# Substitutions in a minibinder against a DUF1133 family protein

The target is a DUF1133 family protein from Enterobacter agglomerans.

Target sequence: MMYFSPHNNFNNNCMLRTLEITWLQGRLKMWGRWSAINECPEAPDMFKKLLKRYVVTLNDLSNVLKKLKRIGCSKELESWMENMMRESQRSSLTFCTDEEGLAMDRVIASVLINDKPLRHLIERHYRDRVSMRDLADELNDNHPDWSYSTCRRRIKTWLSVAEYMLYQPMNDAFKLNSGRFYLNSEPVTD

Starting binder sequence: MPPRKLSRREQIDIRLLIAIILAKDDGVSSKELREEYKEFLEDVQKKHPSHATRPIIKAIKKLLKE

Backbone model:
């Protein structure tokens, strides 16, 4: 059930601002990467344990880049690492802990509990990395009476509605320090 | 110049690479890491041969030999 009723009225008071959209989309991309990793059976147990409990900082990424340069990695890999550092600076969300991933998953599940087609759309776009064009193709295949242009606009609108619904609850979940997991974690005391 | 987008497999591989480096910084030996990752590398070679020559997998192999 992918379809959303198009009876909603859009107005300027319901739209997310550019910075809010960018922040939310960064969170959803992080959730998508986290969710996809949990579905990878080939990943070694040590890898899963480290990523679930380890907070990766900008200093950690800088040290990783230094070691990659020392062993002589390709320029492509160096460029990818430098881009990750820039994205982490802008969003501070390049990697998330398992606690952060579960928190995002709970927000998505609770906010969209009565809008399963919108939840499915979020999963397809952010977890499965299906482009809006490919989603529109799928929609057009299921609705030959709608033009492709109509399908593109509806996919875009439905994603925007889902993102609007998710913004405030996601912001509330992460506006302060949510619990962090750490290797050898202990309760934080004053 | 911005780098190309990484595929889903490549995103998993790069996170694995980062985890190996951070584990070595925490004192995990290369021998322990080679044992933990042995099956993964064998699967990549057999099931995903195009990935076995990719820069990320090459970097992983180099780090495990140290």
């Amino acid at each position: 059930m992918m379809y959303f009723s198009p009876h909603n009225n859009f107005n300027n008071n319901c739209m997310l601002r550019t910075l809010e959209i960018t922040w939310l989309q960064g969170r959803l991309k992080m959730w998508g990467r986290w969710s996809a990793i949990n579905e990878c059976p080939e990943a070694p147990d040590m890898f899963k344990k480290l990523l679930k409990r380890y907070v990766v900082t900008l200093n950690d990424l800088s040290n990783v880049l230094k070691k990659l340069k020392r062993i002589g990695c390709s320029k492509e890999l160096e460029s990818w690492m430098e881009n990750m550092m820039r994205e982490s600076q802008r969003s501070s969300l390049t990697f998330c802990t398992d606690e952060e991933g579960l928190a995002m998953d709970r927000v998505i599940a609770s906010v969209l509990i009565n809008d399963k087609p919108l939840r499915h759309l979020i999963e397809r776009h952010y977890r499965d990395r299906v482009s809006m064009r490919d989603l529109a193709d799928e929609l057009n295949d299921n609705h030959p009476d709608w033009s492709y242009s109509t399908c593109r606009r509806r996919i875009k609108t439905w994603l925007s509605v889902a993102e609007y619904m998710l913004y405030q609850p996601m912001n509330d979940a992460f506006k302060l320090n949510s619990g962090r997991f750490y290797l050898n974690s202990e309760p934080v005391t004053d | 110049m911005p780098p190309r987008k990484l595929s889903r497999r490549e995103q998993i591989d790069i996170r694995l690479l980062i985890a190996i480096i951070l584990a070595k910084d925490d004192g995990v030996s290369s021998k322990e890491l080679r044992e933990e990752y042995k099956e993964f590398l064998e699967d990549v070679q057999k099931k995903h041969p195009s990935h076995a020559t990719r820069p990320i997998i090459k970097a992983i192999k180099k780090l495990l030999k140290e």

All structures and outcomes here are computed predictions, not laboratory measurements.

## Arg8→Gln and Leu17→Met

Q: In binder helix 1, Arg8 forms a salt bridge with target Glu39, and Leu17 lies against target Leu68 and Leu77. What do glutamine and methionine do here?

A: Predicted binding is about the same, so the starting design remains the parent sequence. Gln8 touches target Arg129 instead, and Met17 keeps both leucine contacts, suggesting that the salt bridge is dispensable.

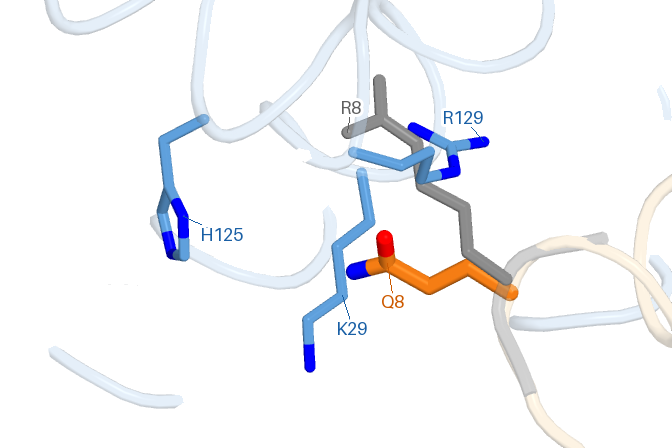
Arg8→Gln, with the old binder overlaid on the new pose: old side chain gray, new orange, and target Lys29, His125 and Arg129 blue. Throughout, dashed lines are the polar contacts of just the one model drawn; the description keeps to bonds found in a majority of the models.

## Arg9→Lys and Glu36→Leu

Q: Arg9 in helix 1 pairs with target Glu42. Glu36 in helix 2 touches target Pro44 and Met46 and hydrogen-bonds to the backbone there. How do lysine and leucine compare?

A: The modelled interface holds level, and neither is kept. Lys9 preserves the salt bridge and Leu36 still meets target Met46, so the backbone bonds seem to matter little.

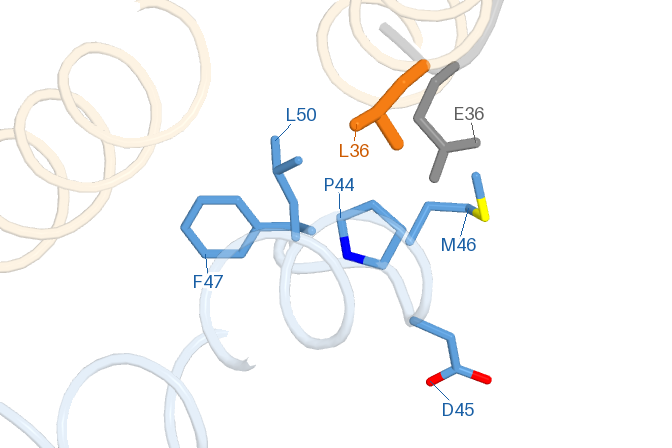
Glu36→Leu beside target Pro44, Asp45 and Met46.

## Tyr37→Met and Ala59→Phe

Q: Tyr37 in helix 2 rests on target Pro44, while Ala59 in helix 3 grazes target Leu68, Ile71 and Leu77. What if they become methionine and phenylalanine?

A: The variant is predicted to bind more weakly and is dropped. Its placement is too uncertain to read contacts from. Phenylalanine may crowd a small space, or the tyrosine ring may be missed.

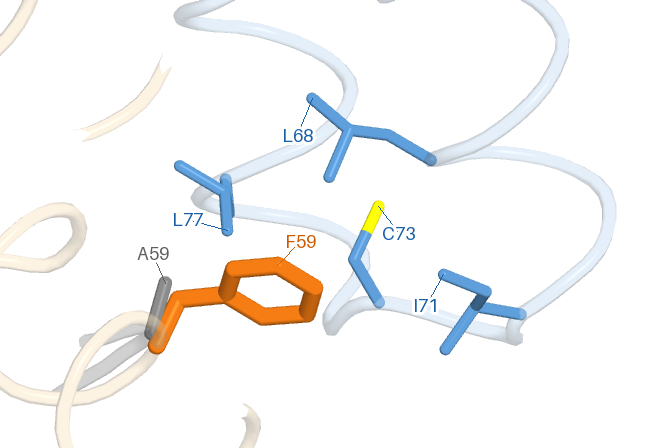
Ala59→Phe near target Leu68, Ile71 and Leu77.

## Gln11→Arg and Phe40→Gln

Q: Gln11 in helix 1 hydrogen-bonds to target Arg129, and Phe40 in helix 2 brushes target Glu42 and Pro44. What follows from arginine and glutamine?

A: The modelled interface deteriorates, and the parent sequence stays. No reliable arrangement emerges. Repulsion between Arg11 and target Arg129 is one possible cause, and losing the Phe40 ring is another.

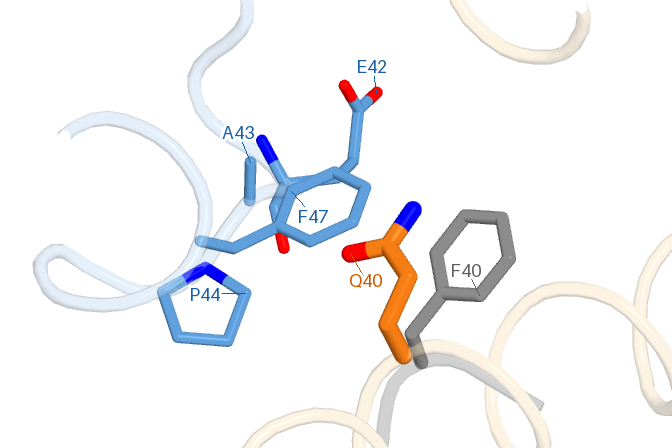
Phe40→Gln near target Glu42, Pro44 and Phe47.

## Gln11→Glu and Glu36→Asn

Q: Suppose Gln11, the partner of target Arg129, becomes glutamate, while Glu36, bonded to the backbone of target Asp45 and Met46, becomes asparagine?

A: This variant is predicted to bind more tightly and becomes the parent sequence. Glu11 forms a salt bridge with target Arg129 and touches target Arg33, while Asn36 retains contact with target Met46. An acid plausibly suits those arginines, although the two substitutions are not tested separately.

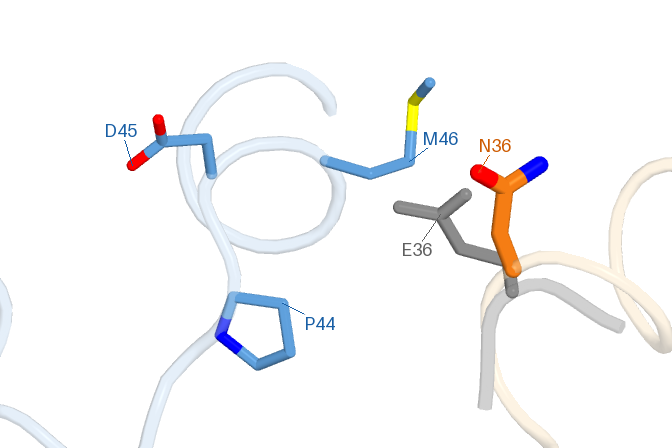
Glu36→Asn beside target Pro44, Asp45 and Met46.

## Ile21→Val and Pro55→Ile

Q: Ile21 in helix 1 contacts target Val64 and Leu68, and Pro55 in helix 3 skims target Ser74, Glu76 and Leu77. How do valine and isoleucine fare?

A: Predicted binding hardly moves, and the parent sequence stands. Val21 loses target Leu68, while Ile55 settles against target Glu76, Leu77 and Trp80. The loss and gain may cancel.

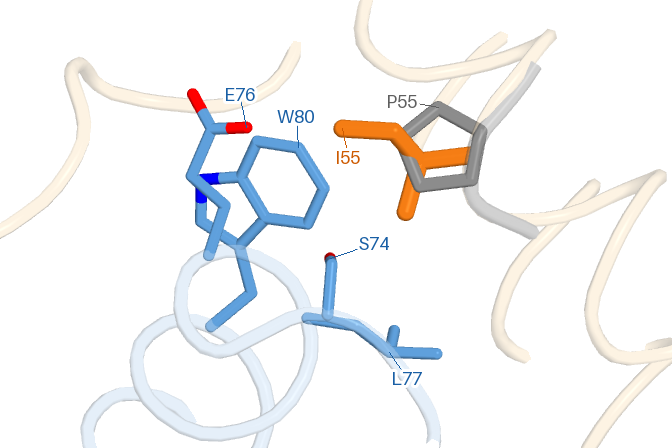
Pro55→Ile with target Ser74, Glu76, Leu77 and Trp80.

## Arg4→Glu and Ala59→Gln

Q: Arg4, in the binder's opening loop, pairs with target Glu76 and touches target Trp80. Ala59 just reaches target Leu68, Ile71 and Leu77. What do glutamate and glutamine bring?

A: Weaker binding is predicted, so both are discarded. Glu4 has no lasting contact, and Gln59 presses on the target's two leucines. An acid near target Glu76 and an amide against hydrophobic side chains could each be costly.

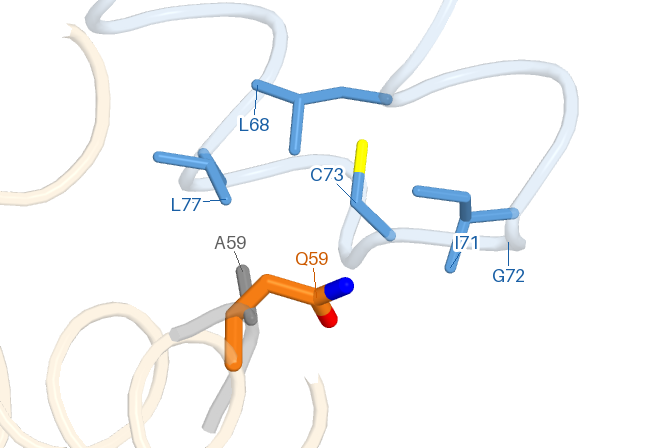
Ala59→Gln near target Leu68, Ile71 and Leu77.

## Pro3→Ile and Leu16→Pro

Q: Pro3 in the opening loop touches target Asn83, and Leu16 in helix 1 sits against target Phe47 and Leu51. What happens with isoleucine and proline?

A: The modelled interface deteriorates sharply, and the variant is dropped. The binder cannot be placed with confidence. Proline lacks the backbone hydrogen a helix needs, so Pro16 probably disrupts helix 1, though Ile3 may contribute.

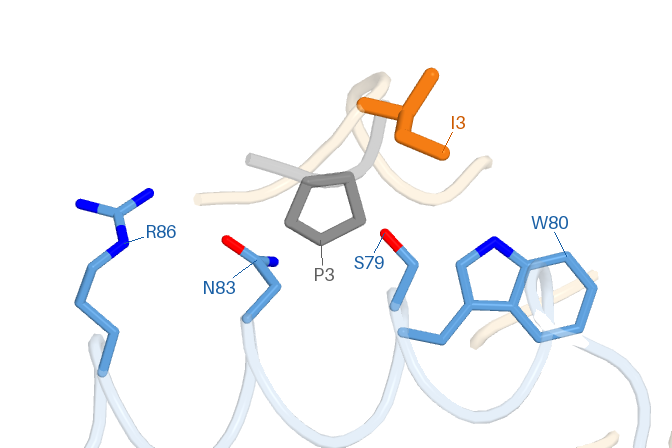
Pro3→Ile near target Ser79, Trp80 and Asn83.

## Asp43→Arg and Glu66→Gln

Q: Asp43 in helix 2 has no stable target contact, and the terminal Glu66 lightly meets target Lys67 and Ile71. Do arginine and glutamine make a difference?

A: The modelled interface improves, and both carry forward. Arg43 lies against target Glu42 and hydrogen-bonds to its backbone, while Gln66 has no steady partner. A positive charge probably suits this acidic target loop, though the pair shares the credit.

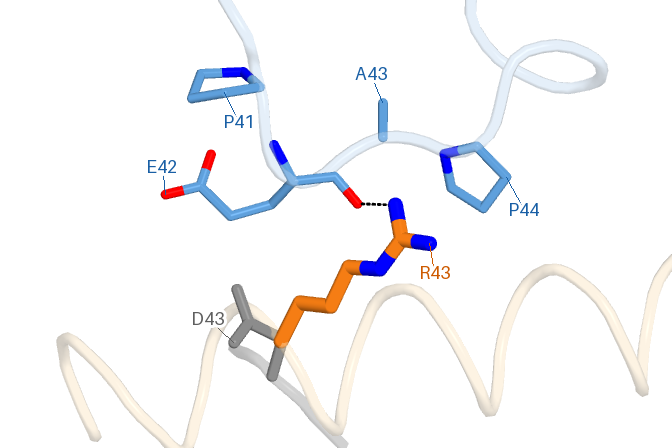
Asp43→Arg near target Pro41, Glu42 and Pro44, with the old binder overlaid on the new pose.

## Arg8→Lys and Ile56→Leu

Q: Arg8 now contacts target Ala36, Glu39, Arg127 and Asp128, and Ile56 in helix 3 leans on target Trp80. What comes of lysine and leucine?

A: The variant is predicted to bind more weakly and is set aside. Lys8 keeps only target Ala36 and Asp128, Leu56 shifts to target Leu77, and the binder's opening loop loses contacts. These losses may add up, but no single cause is clear.

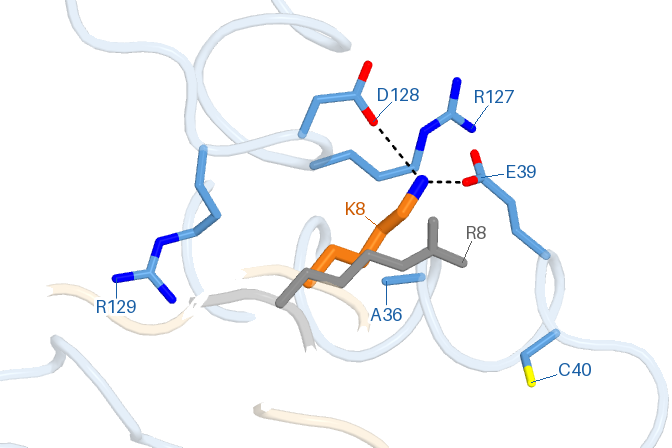
Arg8→Lys among target Ala36, Glu39, Arg127 and Asp128.

## Ile14→Leu and His51→Arg

Q: Ile14 in helix 1 nestles against target Leu77, Met81 and Met84, while His51 in helix 3 has no regular partner. What if they become leucine and arginine?

A: Tighter binding is predicted, and both join the parent sequence. Leu14 trades target Leu77 for Trp80 and keeps the methionines, while Arg51 forms a salt bridge with target Glu42. Either hydrophobic fit or charge pairing could explain the gain.

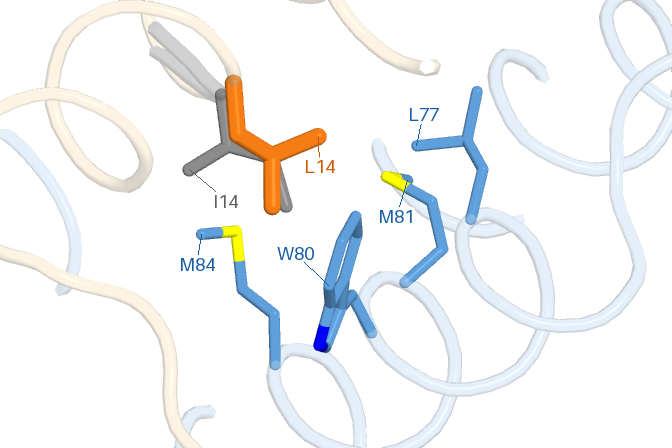
Ile14→Leu with target Leu77, Trp80, Met81 and Met84.

## Arg8→Pro and Glu39→Leu

Q: Binder Arg8 now meets target Ala36, Arg127 and Arg129, and binder Glu39 in helix 2 touches target Pro44. How do proline and leucine fare?

A: The modelled interface improves, and both are kept. Pro8 rests on target Arg129, and Leu39 on target Pro44. Proline is often tolerated near a helix's start, and here it may relieve repulsion from the target's arginines. Leucine may also suit the nonpolar Pro44 ring.

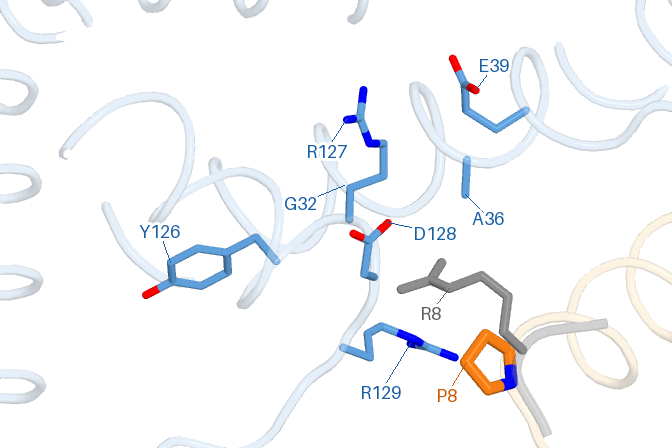
Arg8→Pro near target Ala36, Arg127 and Arg129.

## Lys38→Glu and Pro55→Ile

Q: Lys38 in helix 2 makes no sustained target contact, and Pro55 now touches target Trp80. What is the effect of glutamate and isoleucine?

A: Predicted binding weakens, so the parent sequence stays. Glu38 remains unpartnered, Ile55 meets target Glu76 and Trp80, and binder Glu11 loses a salt bridge to target Arg33. Since Ile55 is tolerated in an earlier variant, the charge reversal may be acting indirectly.

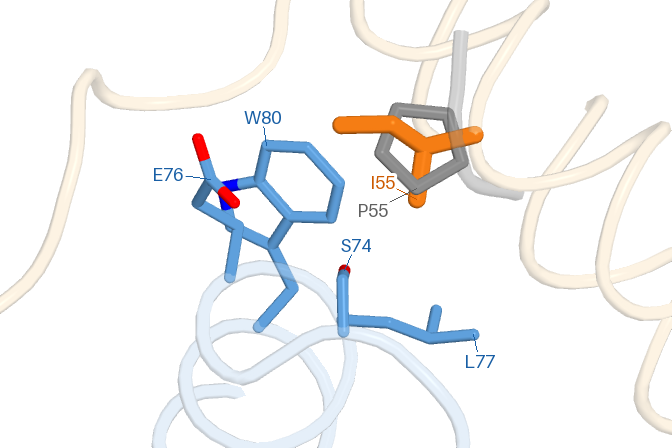
Pro55→Ile beside target Glu76 and Trp80.

## Leu17→Ile and Leu22→Val

Q: In helix 1, Leu17 contacts target Leu68 and Leu77, and Leu22 contacts target Tyr54 and Asp60. What do isoleucine and valine change?

A: The modelled interface deteriorates, and neither is kept. Ile17 adds target Met81, but Val22 loses its partners and only grazes target Arg53. Valine may be too short, and both new residues branch near the backbone, which helices tend to disfavor.

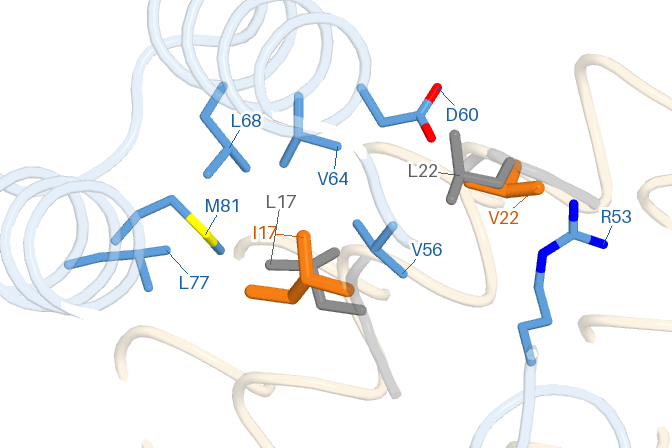
Leu17→Ile and Leu22→Val with target Arg53, Asp60, Leu68, Leu77 and Met81.

## Asp13→Tyr and Pro55→Ile

Q: Asp13 in helix 1 has no steady target partner, and Pro55 touches target Trp80. What about tyrosine together with isoleucine?

A: This variant is predicted to bind more tightly and becomes the parent sequence. Tyr13 lies against target Glu42 and hydrogen-bonds to it, Ile55 meets target Glu76 and Trp80, and binder Arg9 gains contacts around Glu42. Tyrosine seems the likelier contributor, since earlier Ile55 variants bring no gain, but it is not tested alone.

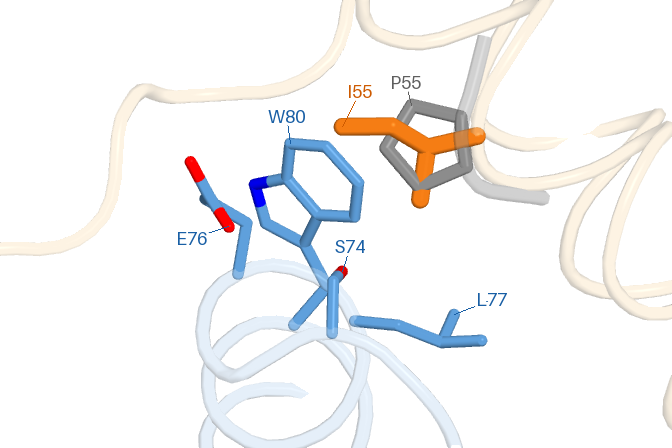
Pro55→Ile near target Glu76, Leu77 and Trp80.

## Asp26→Glu and Arg51→Asn

Q: Asp26 in helix 1 pairs with target Arg53 and hydrogen-bonds to target Tyr54, while Arg51 now pairs with target Glu76. How do glutamate and asparagine compare?

A: Predicted binding is essentially unchanged, and neither is adopted. Glu26 reproduces the aspartate's contacts. Asn51 gives up the salt bridge, which suggests that it contributes little.

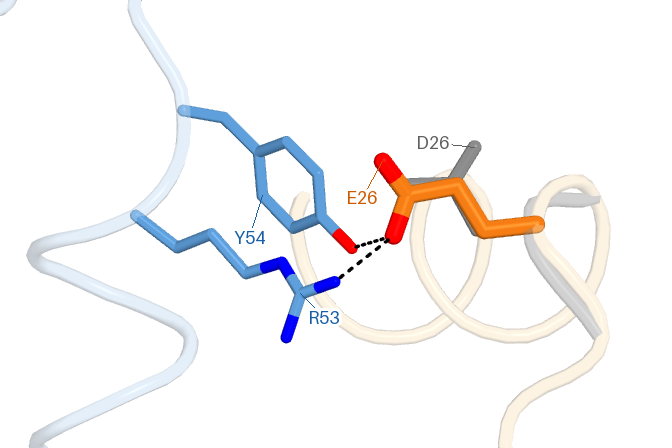
Asp26→Glu beside target Arg53 and Tyr54.

## Glu32→Thr and Leu33→Ile

Q: Glu32 and Leu33 in helix 2 both touch target Met46. What happens with threonine and isoleucine?

A: The modelled interface is about as good as before, and the parent sequence stands. Thr32 stays on target Met46 while Ile33 moves to target Phe47, so this patch appears to accept different shapes.

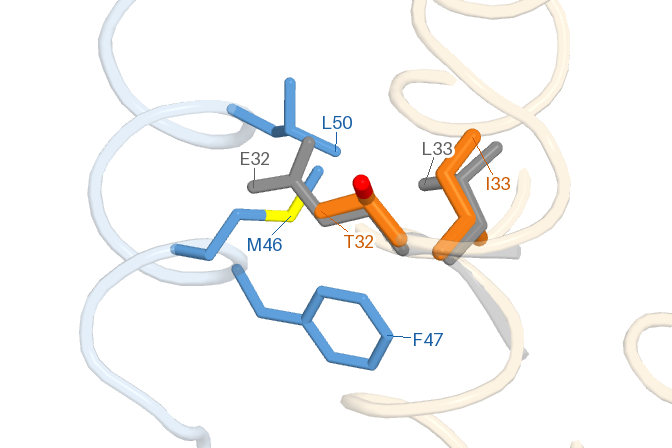
Glu32→Thr and Leu33→Ile near target Met46, Phe47 and Leu50.

## Ile12→Met and Phe40→Arg

Q: Ile12 in helix 1 contacts target Ala36 and Cys40, and binder Phe40 now lies against target Glu42, Pro44 and Phe47. What do methionine and arginine do?

A: The variant is predicted to bind far more weakly and is dropped. Met12 shifts to target Ile37 and Ala43, Arg40 meets target Pro44, Met46 and Phe47, and binder Tyr13 loses its hydrogen bond. A charge in this hydrophobic patch is a likely cause, though Met12 may also disturb the fit.

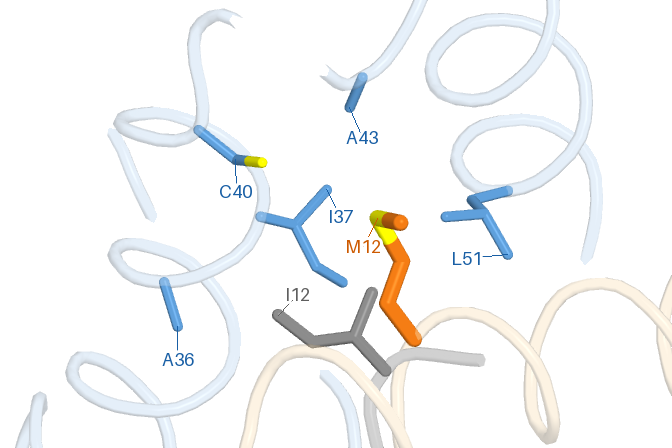
Ile12→Met among target Ala36, Ile37, Cys40 and Ala43.

## The resulting design

The best design is the Asp13→Tyr and Pro55→Ile variant, which inherits Arg8→Pro, Gln11→Glu, Ile14→Leu, Glu36→Asn, Glu39→Leu, Asp43→Arg, His51→Arg and Glu66→Gln. Its interface is modelled with confidence, and it is predicted to bind far more tightly than the start.

Final binder sequence: MPPRKLSPREEIYLRLLIAIILAKDDGVSSKELRENYKLFLERVQKKHPSRATRIIIKAIKKLLKQ

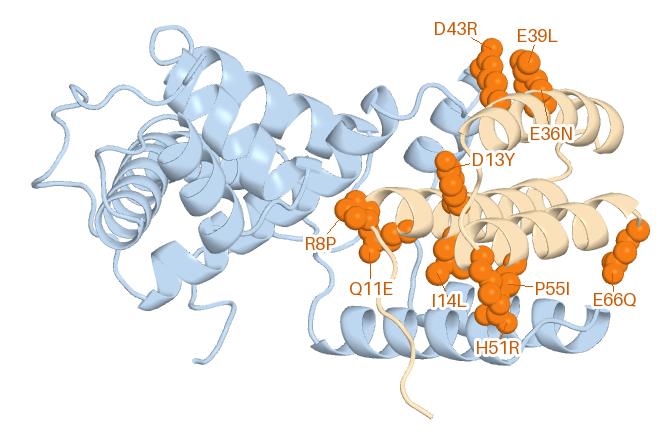
The final complex, with the target pale blue, the binder pale orange and side chains that differ from the start as orange spheres.

## What the predictions favor

The predictions favor a hydrophobic helix 1 at the center of the interface. Binder Leu14, Leu17, Ile18 and Ile21 cover target Val64, Leu68, Leu77, Trp80, Met81 and Met84. Binder Leu16 meets target Phe47 and Leu51, Ile12 meets target Ala36 and Cys40, and Leu22 is long enough to reach target Tyr54. In helix 2, the nonpolar Leu39 and Phe40 appear to suit target Pro44.

Around this core, the favored designs complement the target's charges. Binder Glu11 faces target Arg33 and Arg129, with an uncharged Pro8 nearby, and an acid at binder position 26 pairs with target Arg53. Target Glu42 is surrounded by binder Arg9, Tyr13, Arg43 and Lys47, all basic or able to donate hydrogen bonds. Binder positions 32, 33, 36 and 51 seem more permissive.

Because the substitutions come in pairs, the cautions are inferences. The predictions argue against proline in the middle of helix 1, arginine at binder position 11, an acid at 4 or 38, a shorter side chain at 22, a polar or charged one at 40, and anything much larger than alanine at 59.